# Substitutions in a minibinder against a Campylobacterales globin

The target was a globin from Campylobacterales.

Target sequence: MILQDTITRENIEQLVTLFYHQAMRDPLIGHFFILELGEDLEAEEWREHIDLLVNFWSTLFLDEKLYFSDPYGPHFTIVGLEDAHFTRWVELFTDTSHQVYTPKIATQFAQKGLAYAKDFMQRLSQGKDTSNLKSKTSWE

Starting binder: MSREEITLEKFGGDEEYAEKFLRAIALLAKKISPERTQELFDAGLEIAEKGKHHEGLKLLLKELRKHYVMF

Backbone model:
Amino acid sequence: MILQDTITRENIEQLVTLFYHQAMRDPLIGHFFILELGEDLEAEEWREHIDLLVNFWSTLFLDEKLYFSDPYGPHFTIVGLEDAHFTRWVELFTDTSHQVYTPKIATQFAQKGLAYAKDFMQRLSQGKDTSNLKSKTSWE
Amino acid sequence: MSREEITLEKFGGDEEYAEKFLRAIALLAKKISPERTQELFDAGLEIAEKGKHHEGLKLLLKELRKHYVMF
Repeated sequence: MILQDTITRENIEQLVTLFYHQAMRDPLIGHFFILELGEDLEAEEWREHIDLLVNFWSTLFLDEKLYFSDPYGPHFTIVGLEDAHFTRWVELFTDTSHQVYTPKIATQFAQKGLAYAKDFMQRLSQGKDTSNLKSKTSWE
Repeated sequence: MSREEITLEKFGGDEEYAEKFLRAIALLAKKISPERTQELFDAGLEIAEKGKHHEGLKLLLKELRKHYVMF
């Protein structure tokens, strides 16, 4: 295994793919992914979602303009998410980052993942507040 | 009746699933047409009314993950 010392779209895809291959097998968080996307990472739904995730990380690290949507809100549509799931996600993401990248680059991804997880957990507490939900369900 | 009230009723008073459903449809409304939004809203509630709460929500989440990252 050759650790990457630069960030490219190709090795971001390698990171994301390796991460979800491992995350699906995790006893604590794996069921969230299997329930929603299935067990086959090569299935169309998984490939489409992996591409979206690659766009997200590429926008953050490669000065690309591929993803601009809210990354936090969609997670509050998932039943049963708790702080422990975000903590476990960070552990797996950090481990995966160090499997793909040299320590300097892996630390950048890991620090970003941790920052997002902290923000998710803070928002999860706020997300149980349904004030203004009525204004958000209007479409015409 | 408001969409919030109809949703809770169709989910049989299950506040958690109703809340998640409403959040999902609100996010979809930002990305897809009003007509498609209404179609998914109605279809998801029809499934929920049959007691299949997770399946009703999953209908929306399937579309949602085409537009939003979900880690």

Every structure and binding outcome described here came from computation, not from experimental measurement.

## Round 1: L22->I

Binder L22, in helix 2, rested against target L133. As a variant of the starting design, the first incumbent, L22->I was predicted to bind equally well and was not kept. Isoleucine met target T137 instead, apparently an even trade.

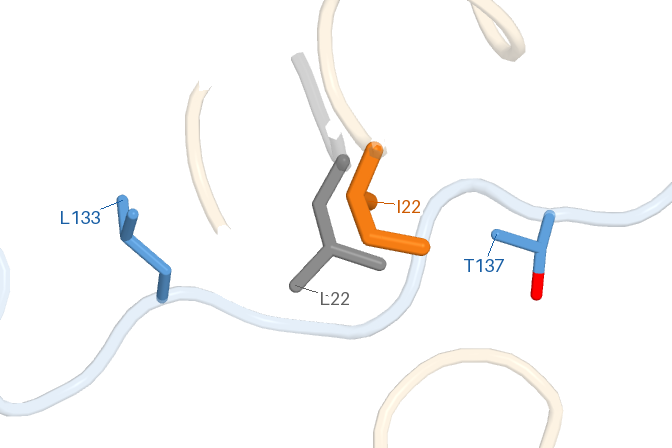
L22->I near target L133 and T137, with the old side chain gray, the new one orange and target residues blue. In every panel, a dashed line is a polar contact in that particular model; some don't hold up in repeat predictions, and the text doesn't count them.

## Round 2: A26->E

Binder A26, in helix 2, lay against target K136. With A26->E, modelled binding matched that of the incumbent, which stayed. Glutamate contacted target T137 without forming a salt bridge to K136, and binder R3 and E4 lost their hydrogen bonds to T137.

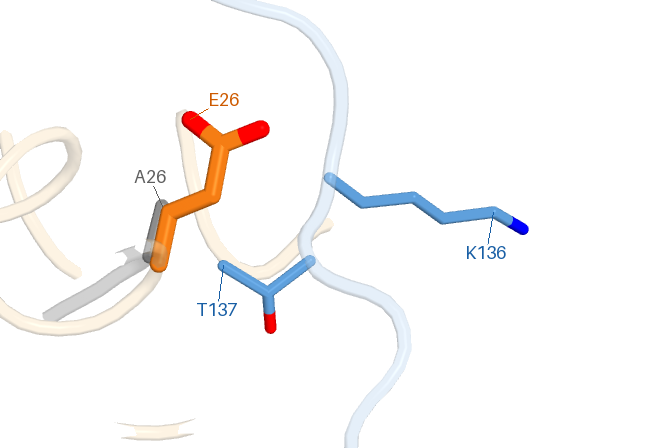
A26->E beside target K136 and T137.

## Round 3: E16->V

Binder E16, in helix 2, only grazed target V79 and G80. The predicted effect of E16->V on binding was neutral, and it was set aside. Valine settled against target V79, a nonpolar contact perhaps too small to matter.

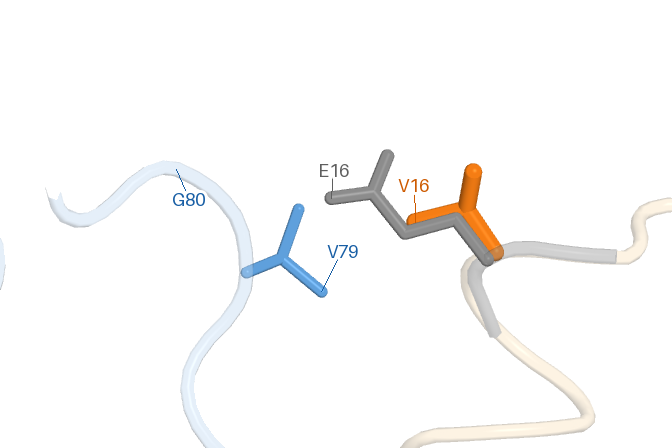
E16->V with target V79 and G80.

## Round 4: L61->V

Binder L61, in helix 4, leaned on target T77. The L61->V variant was computed to be as effective a binder as the incumbent and was not adopted. The shorter valine scarcely reached target E36 and T77, suggesting that leucine's nonpolar contact had contributed little.

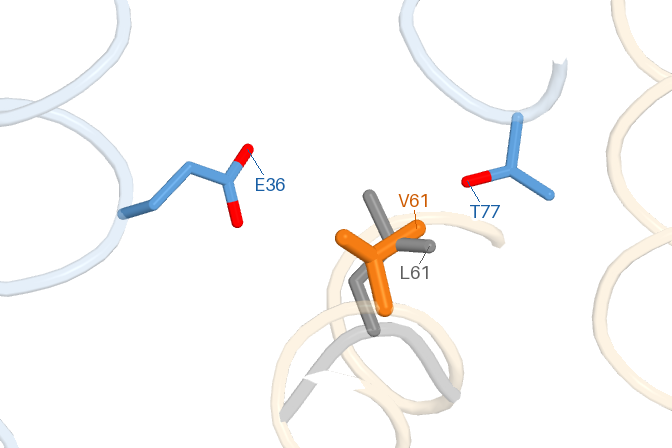
L61->V near target E36 and T77.

## Round 5: R23->L

Binder R23, in helix 2, lay along target F76 and L133. With R23->L, the design was expected to bind much like the incumbent, which remained. Leucine kept both contacts and added target T77, so the arginine's charge seemed dispensable.

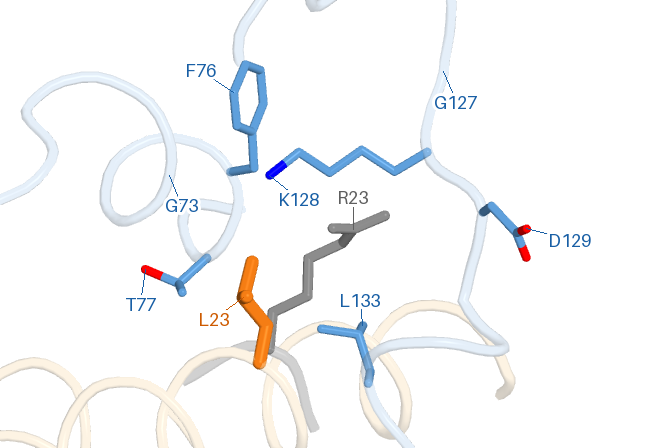
R23->L among target residues including F76, T77 and L133.

## Round 6: H67->Y

Binder H67, at the end of helix 4, brushed target L52, Y67 and S69. The effect of H67->Y on predicted binding was positive, and the variant became the incumbent.

The new tyrosine hydrogen-bonded through its backbone to target S69. Among other shifts, binder H54 gained a hydrogen bond to target E36, while binder R3 lost one to target T137. The ring had no clear partner, so the benefit may have come from a small change in seating.

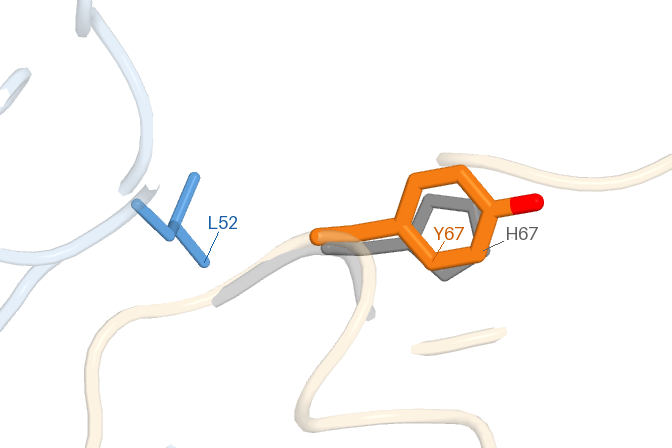
H67->Y beside target L52.

## Round 7: L64->M

Binder L64, in helix 4, contacted target P74 and T77. As a variant of the incumbent, L64->M was an equally good binder in the prediction and was not retained. Methionine reached the same residues, consistent with either nonpolar side chain serving there.

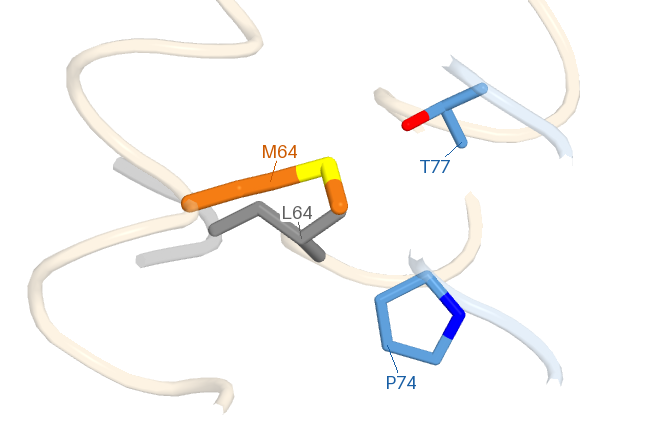
L64->M with target P74 and T77.

## Round 8: M70->F

Binder M70, in the C-terminal loop, sat against target P74 and I78, its backbone hydrogen-bonded to target H49. With M70->F, the design was predicted to bind more tightly and became the incumbent.

Phenylalanine preserved those interactions and also pressed against target H49, while binder R3 regained its hydrogen bond to target T137. The broad, rigid ring probably filled this space better than flexible methionine.

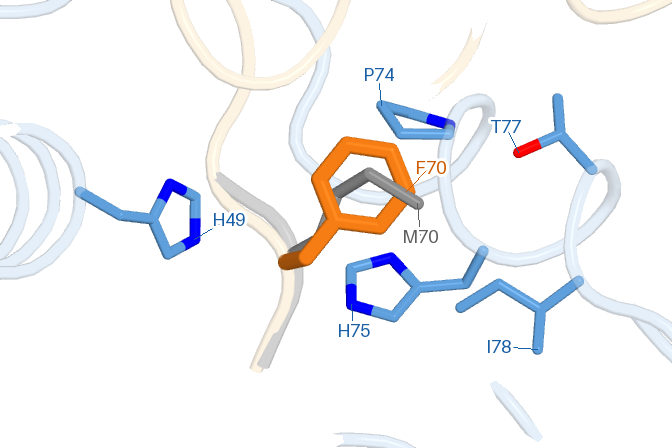
M70->F among target H49, P74, H75, T77 and I78.

## Round 9: K66->I

Binder K66, in helix 4, made only glancing contact with target L52. The computed effect of K66->I on binding was strongly negative, and it was rejected. The variant could not be placed reliably on the target. The lysine's sparse contact did not explain this, although a β-branched residue might have disturbed the helix leading into the terminal loop.

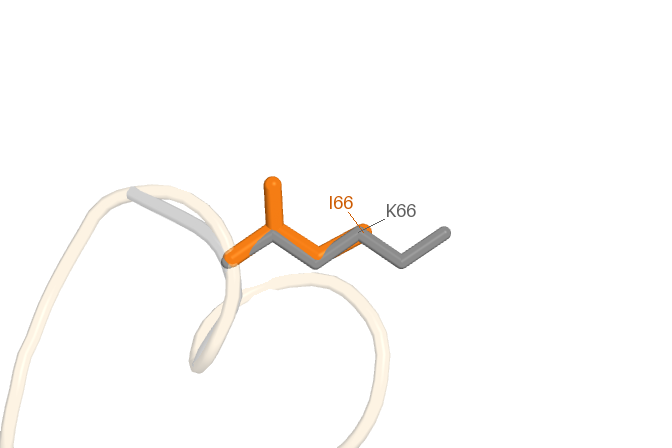
K66->I, with the variant superimposed on the earlier design's pose.

## Round 10: E19->Q

In the incumbent, E19 of helix 2 just reached target G127. The E19->Q variant was predicted to be a weaker binder and was dropped. Glutamine skimmed target L133, and binder R23 gained contact with target T77. Losing the negative charge may have mattered, but the contacts offered no clear cause.

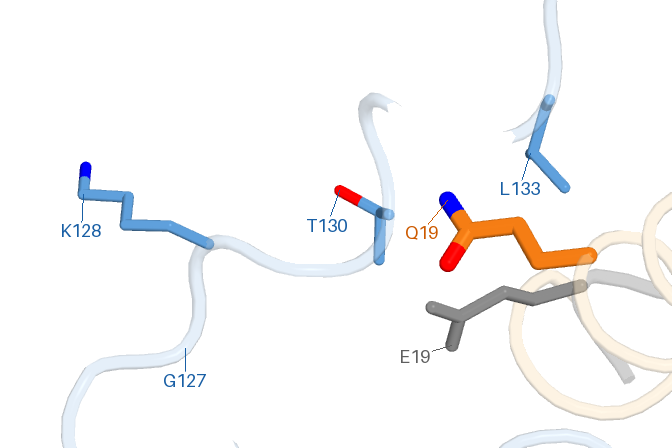
E19->Q near target G127, K128, T130 and L133.

## Round 11: F70->Y

Binder F70 nestled against target H49, P74 and I78. With F70->Y, modelled binding was about the same, so phenylalanine stayed. Tyrosine kept these contacts and added hydrogen bonds to target T77 and the P74 backbone. Those bonds may only have repaid the cost of removing water from the hydroxyl.

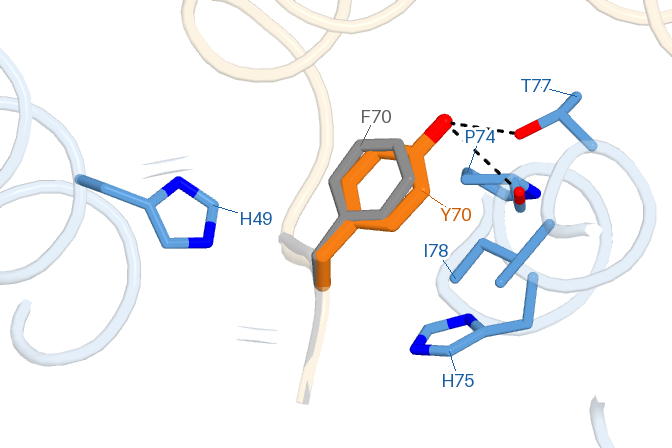
F70->Y among target H49, P74, H75, T77 and I78.

## Round 12: L27->S

Binder L27, in helix 2, covered target G73 and P74. The effect of L27->S on predicted binding was sharply negative, and leucine was retained. Serine made no lasting contact with the target. It was probably too short and polar to cover the surface presented by glycine and proline.

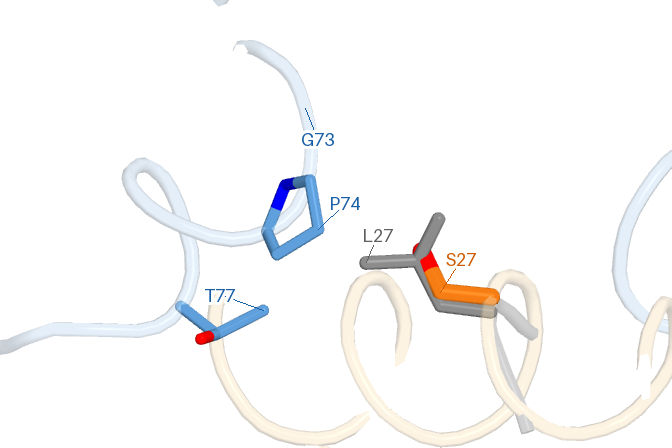
L27->S with target G73, P74 and T77.

## Round 13: Y17->K

Binder Y17, in helix 2, rested on target V79. As a variant of the incumbent, Y17->K was computed to be a much weaker binder and was discarded.

Lysine lay against target L35 instead. Binder K20 also moved, leaving target F76, I78 and V79 for L35 and a salt bridge with E36. This rearrangement suggested that the tyrosine had helped position helix 2.

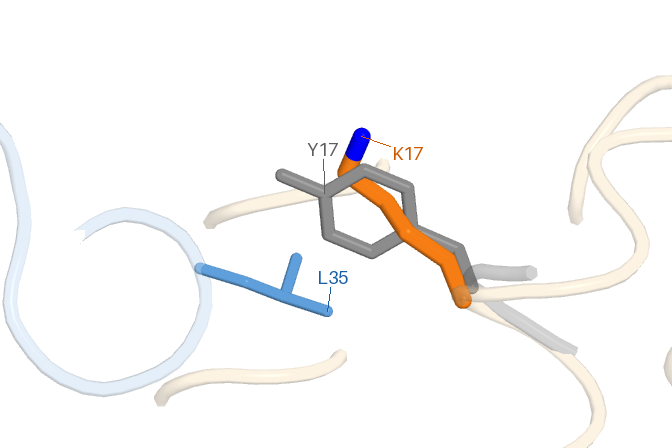
Y17->K near target L35, with the old binder superimposed on the new pose.

## Round 14: H54->L

Binder H54, in helix 4, touched target L35 and hydrogen-bonded to target E36. With H54->L, the design was expected to bind more loosely, and the incumbent stood. Leucine held neither contact. Its side chain could not replace the histidine's hydrogen bond, a likely reason for the loss.

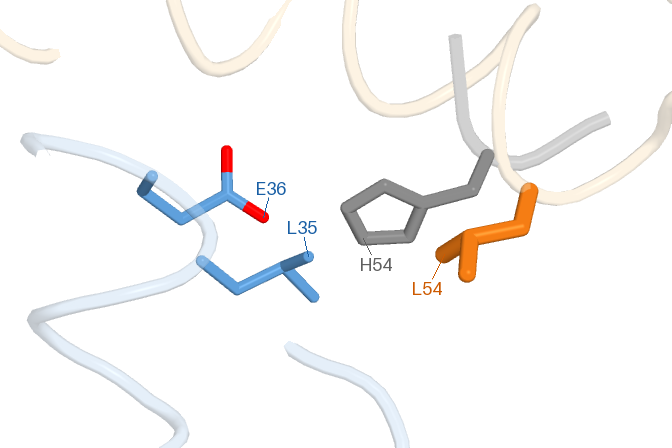
H54->L beside target L35 and E36.

## Round 15: Y17->E

Binder Y17, still against target V79, was next exchanged for an acidic residue. The modelled effect of Y17->E on binding was strongly negative, and tyrosine stayed. Glutamate hardly reached V79, and binder H54 lost its hold on target L35 and E36. With either charge faring badly, loss of the aromatic ring seemed the common cause.

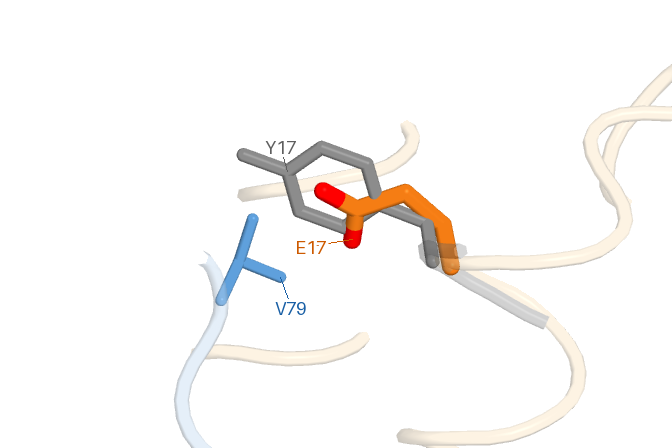
Y17->E beside target V79.

## Round 16: L61->H

By this stage, binder L61 in helix 4 was only loosely in touch with target E36 and T77. The L61->H variant was predicted to be a far stronger binder and became the incumbent.

Histidine fitted against target E36, T77 and I78, forming hydrogen bonds to E36 and to both the side chain and backbone of T77. Binder R65 and F70 gave up some packing on target E36 and H49, respectively. The imidazole ring, able to donate and accept hydrogen bonds, likely satisfied polar groups that neither leucine nor valine could.

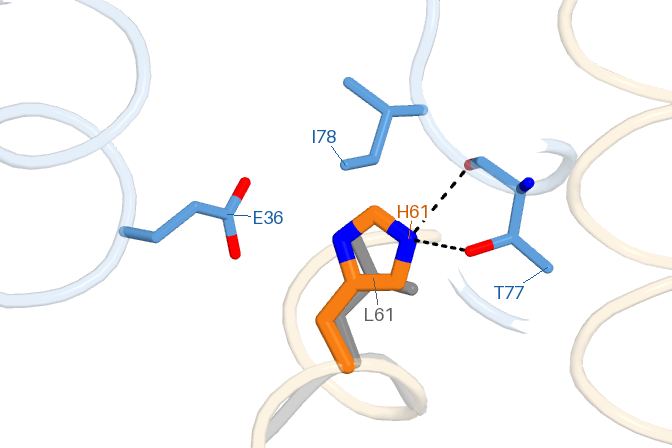
L61->H with target E36, T77 and I78.

## Round 17: K62->E

Binder K62, in helix 4, lay against target E45. With K62->E, computed binding resembled that of the incumbent, which remained. The substitution put like charges close together, perhaps tolerated because water screened them.

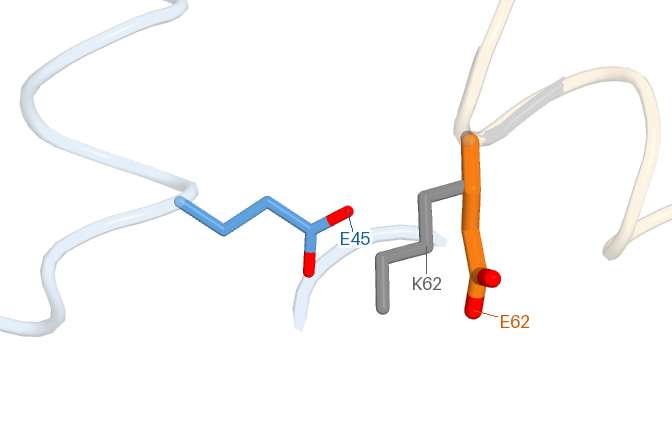
K62->E beside target E45.

## Round 18: A26->Y

Binder A26 still contacted target K136. The predicted effect of A26->Y on binding was neutral, and alanine was kept. Tyrosine spread across target L133, K136 and W139, but binder R3, E4 and L22 lost interactions with target T137, possibly cancelling the gain.

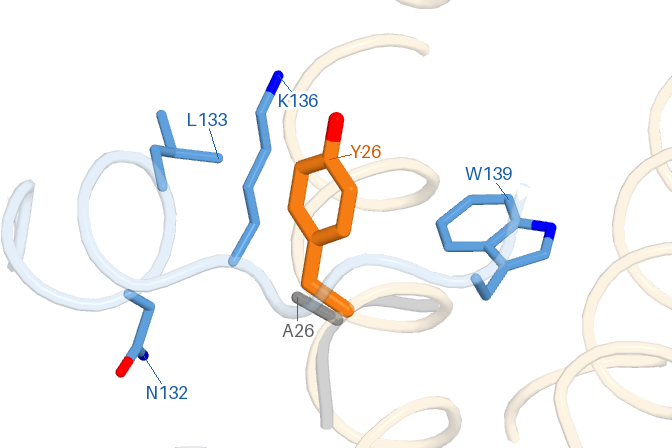
A26->Y among target N132, L133, K136 and W139.

## Round 19: E35->Q

Binder E35, in helix 3, had no persistent partner on the target. The E35->Q variant was modelled as an equally effective binder and was not carried forward. Glutamine found no partner either, as expected outside the interface.

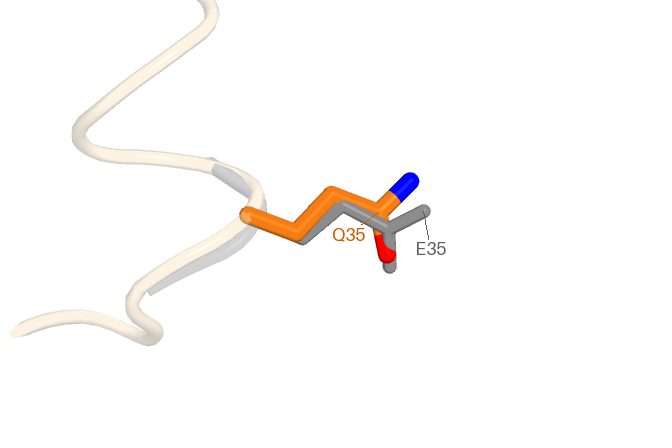
E35->Q, with no target residue close enough to show.

## The final design and the target's preferences

The best design combined H67->Y, M70->F and L61->H. It was predicted to bind far better than the starting design, with a confidently modelled interface.

Final binder: MSREEITLEKFGGDEEYAEKFLRAIALLAKKISPERTQELFDAGLEIAEKGKHHEGLKLLHKELRKYYVFF

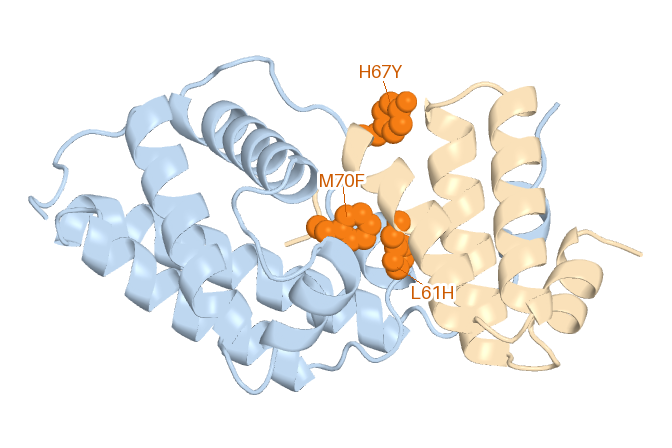
The final complex, with the target pale blue, the binder pale orange and the substituted H61, Y67 and F70 side chains as orange spheres.

In the modelled complex, binder V69 and F71 engaged a largely hydrophobic site including target L53, F56, W57, W89 and F120, while binder I25, A29, T37, Q38 and F41 surrounded target W139. These binder positions were never varied, so their importance was inferred from contacts alone.

The predictions favored histidine at binder position 61, bridging target E36 and T77, and at 54, beside target L35 and E36. They also favored an aromatic ring at 70 against target H49, P74 and I78, leucine at 27 over target G73 and P74, and tyrosine at 17 on target V79. Binder Y67, K66 and E19 were preferred for less evident reasons.

The changes to avoid, by these predictions, were a charged residue at binder position 17, serine at 27 and isoleucine at 66, followed by leucine at 54 and glutamine at 19. Positions 16, 22, 23, 26, 35, 62 and 64 tolerated the substitutions tried without benefit. Extra contacts alone did not ensure improvement: the largest predicted gain came where a polar ring replaced a loosely fitting nonpolar side chain between polar target groups.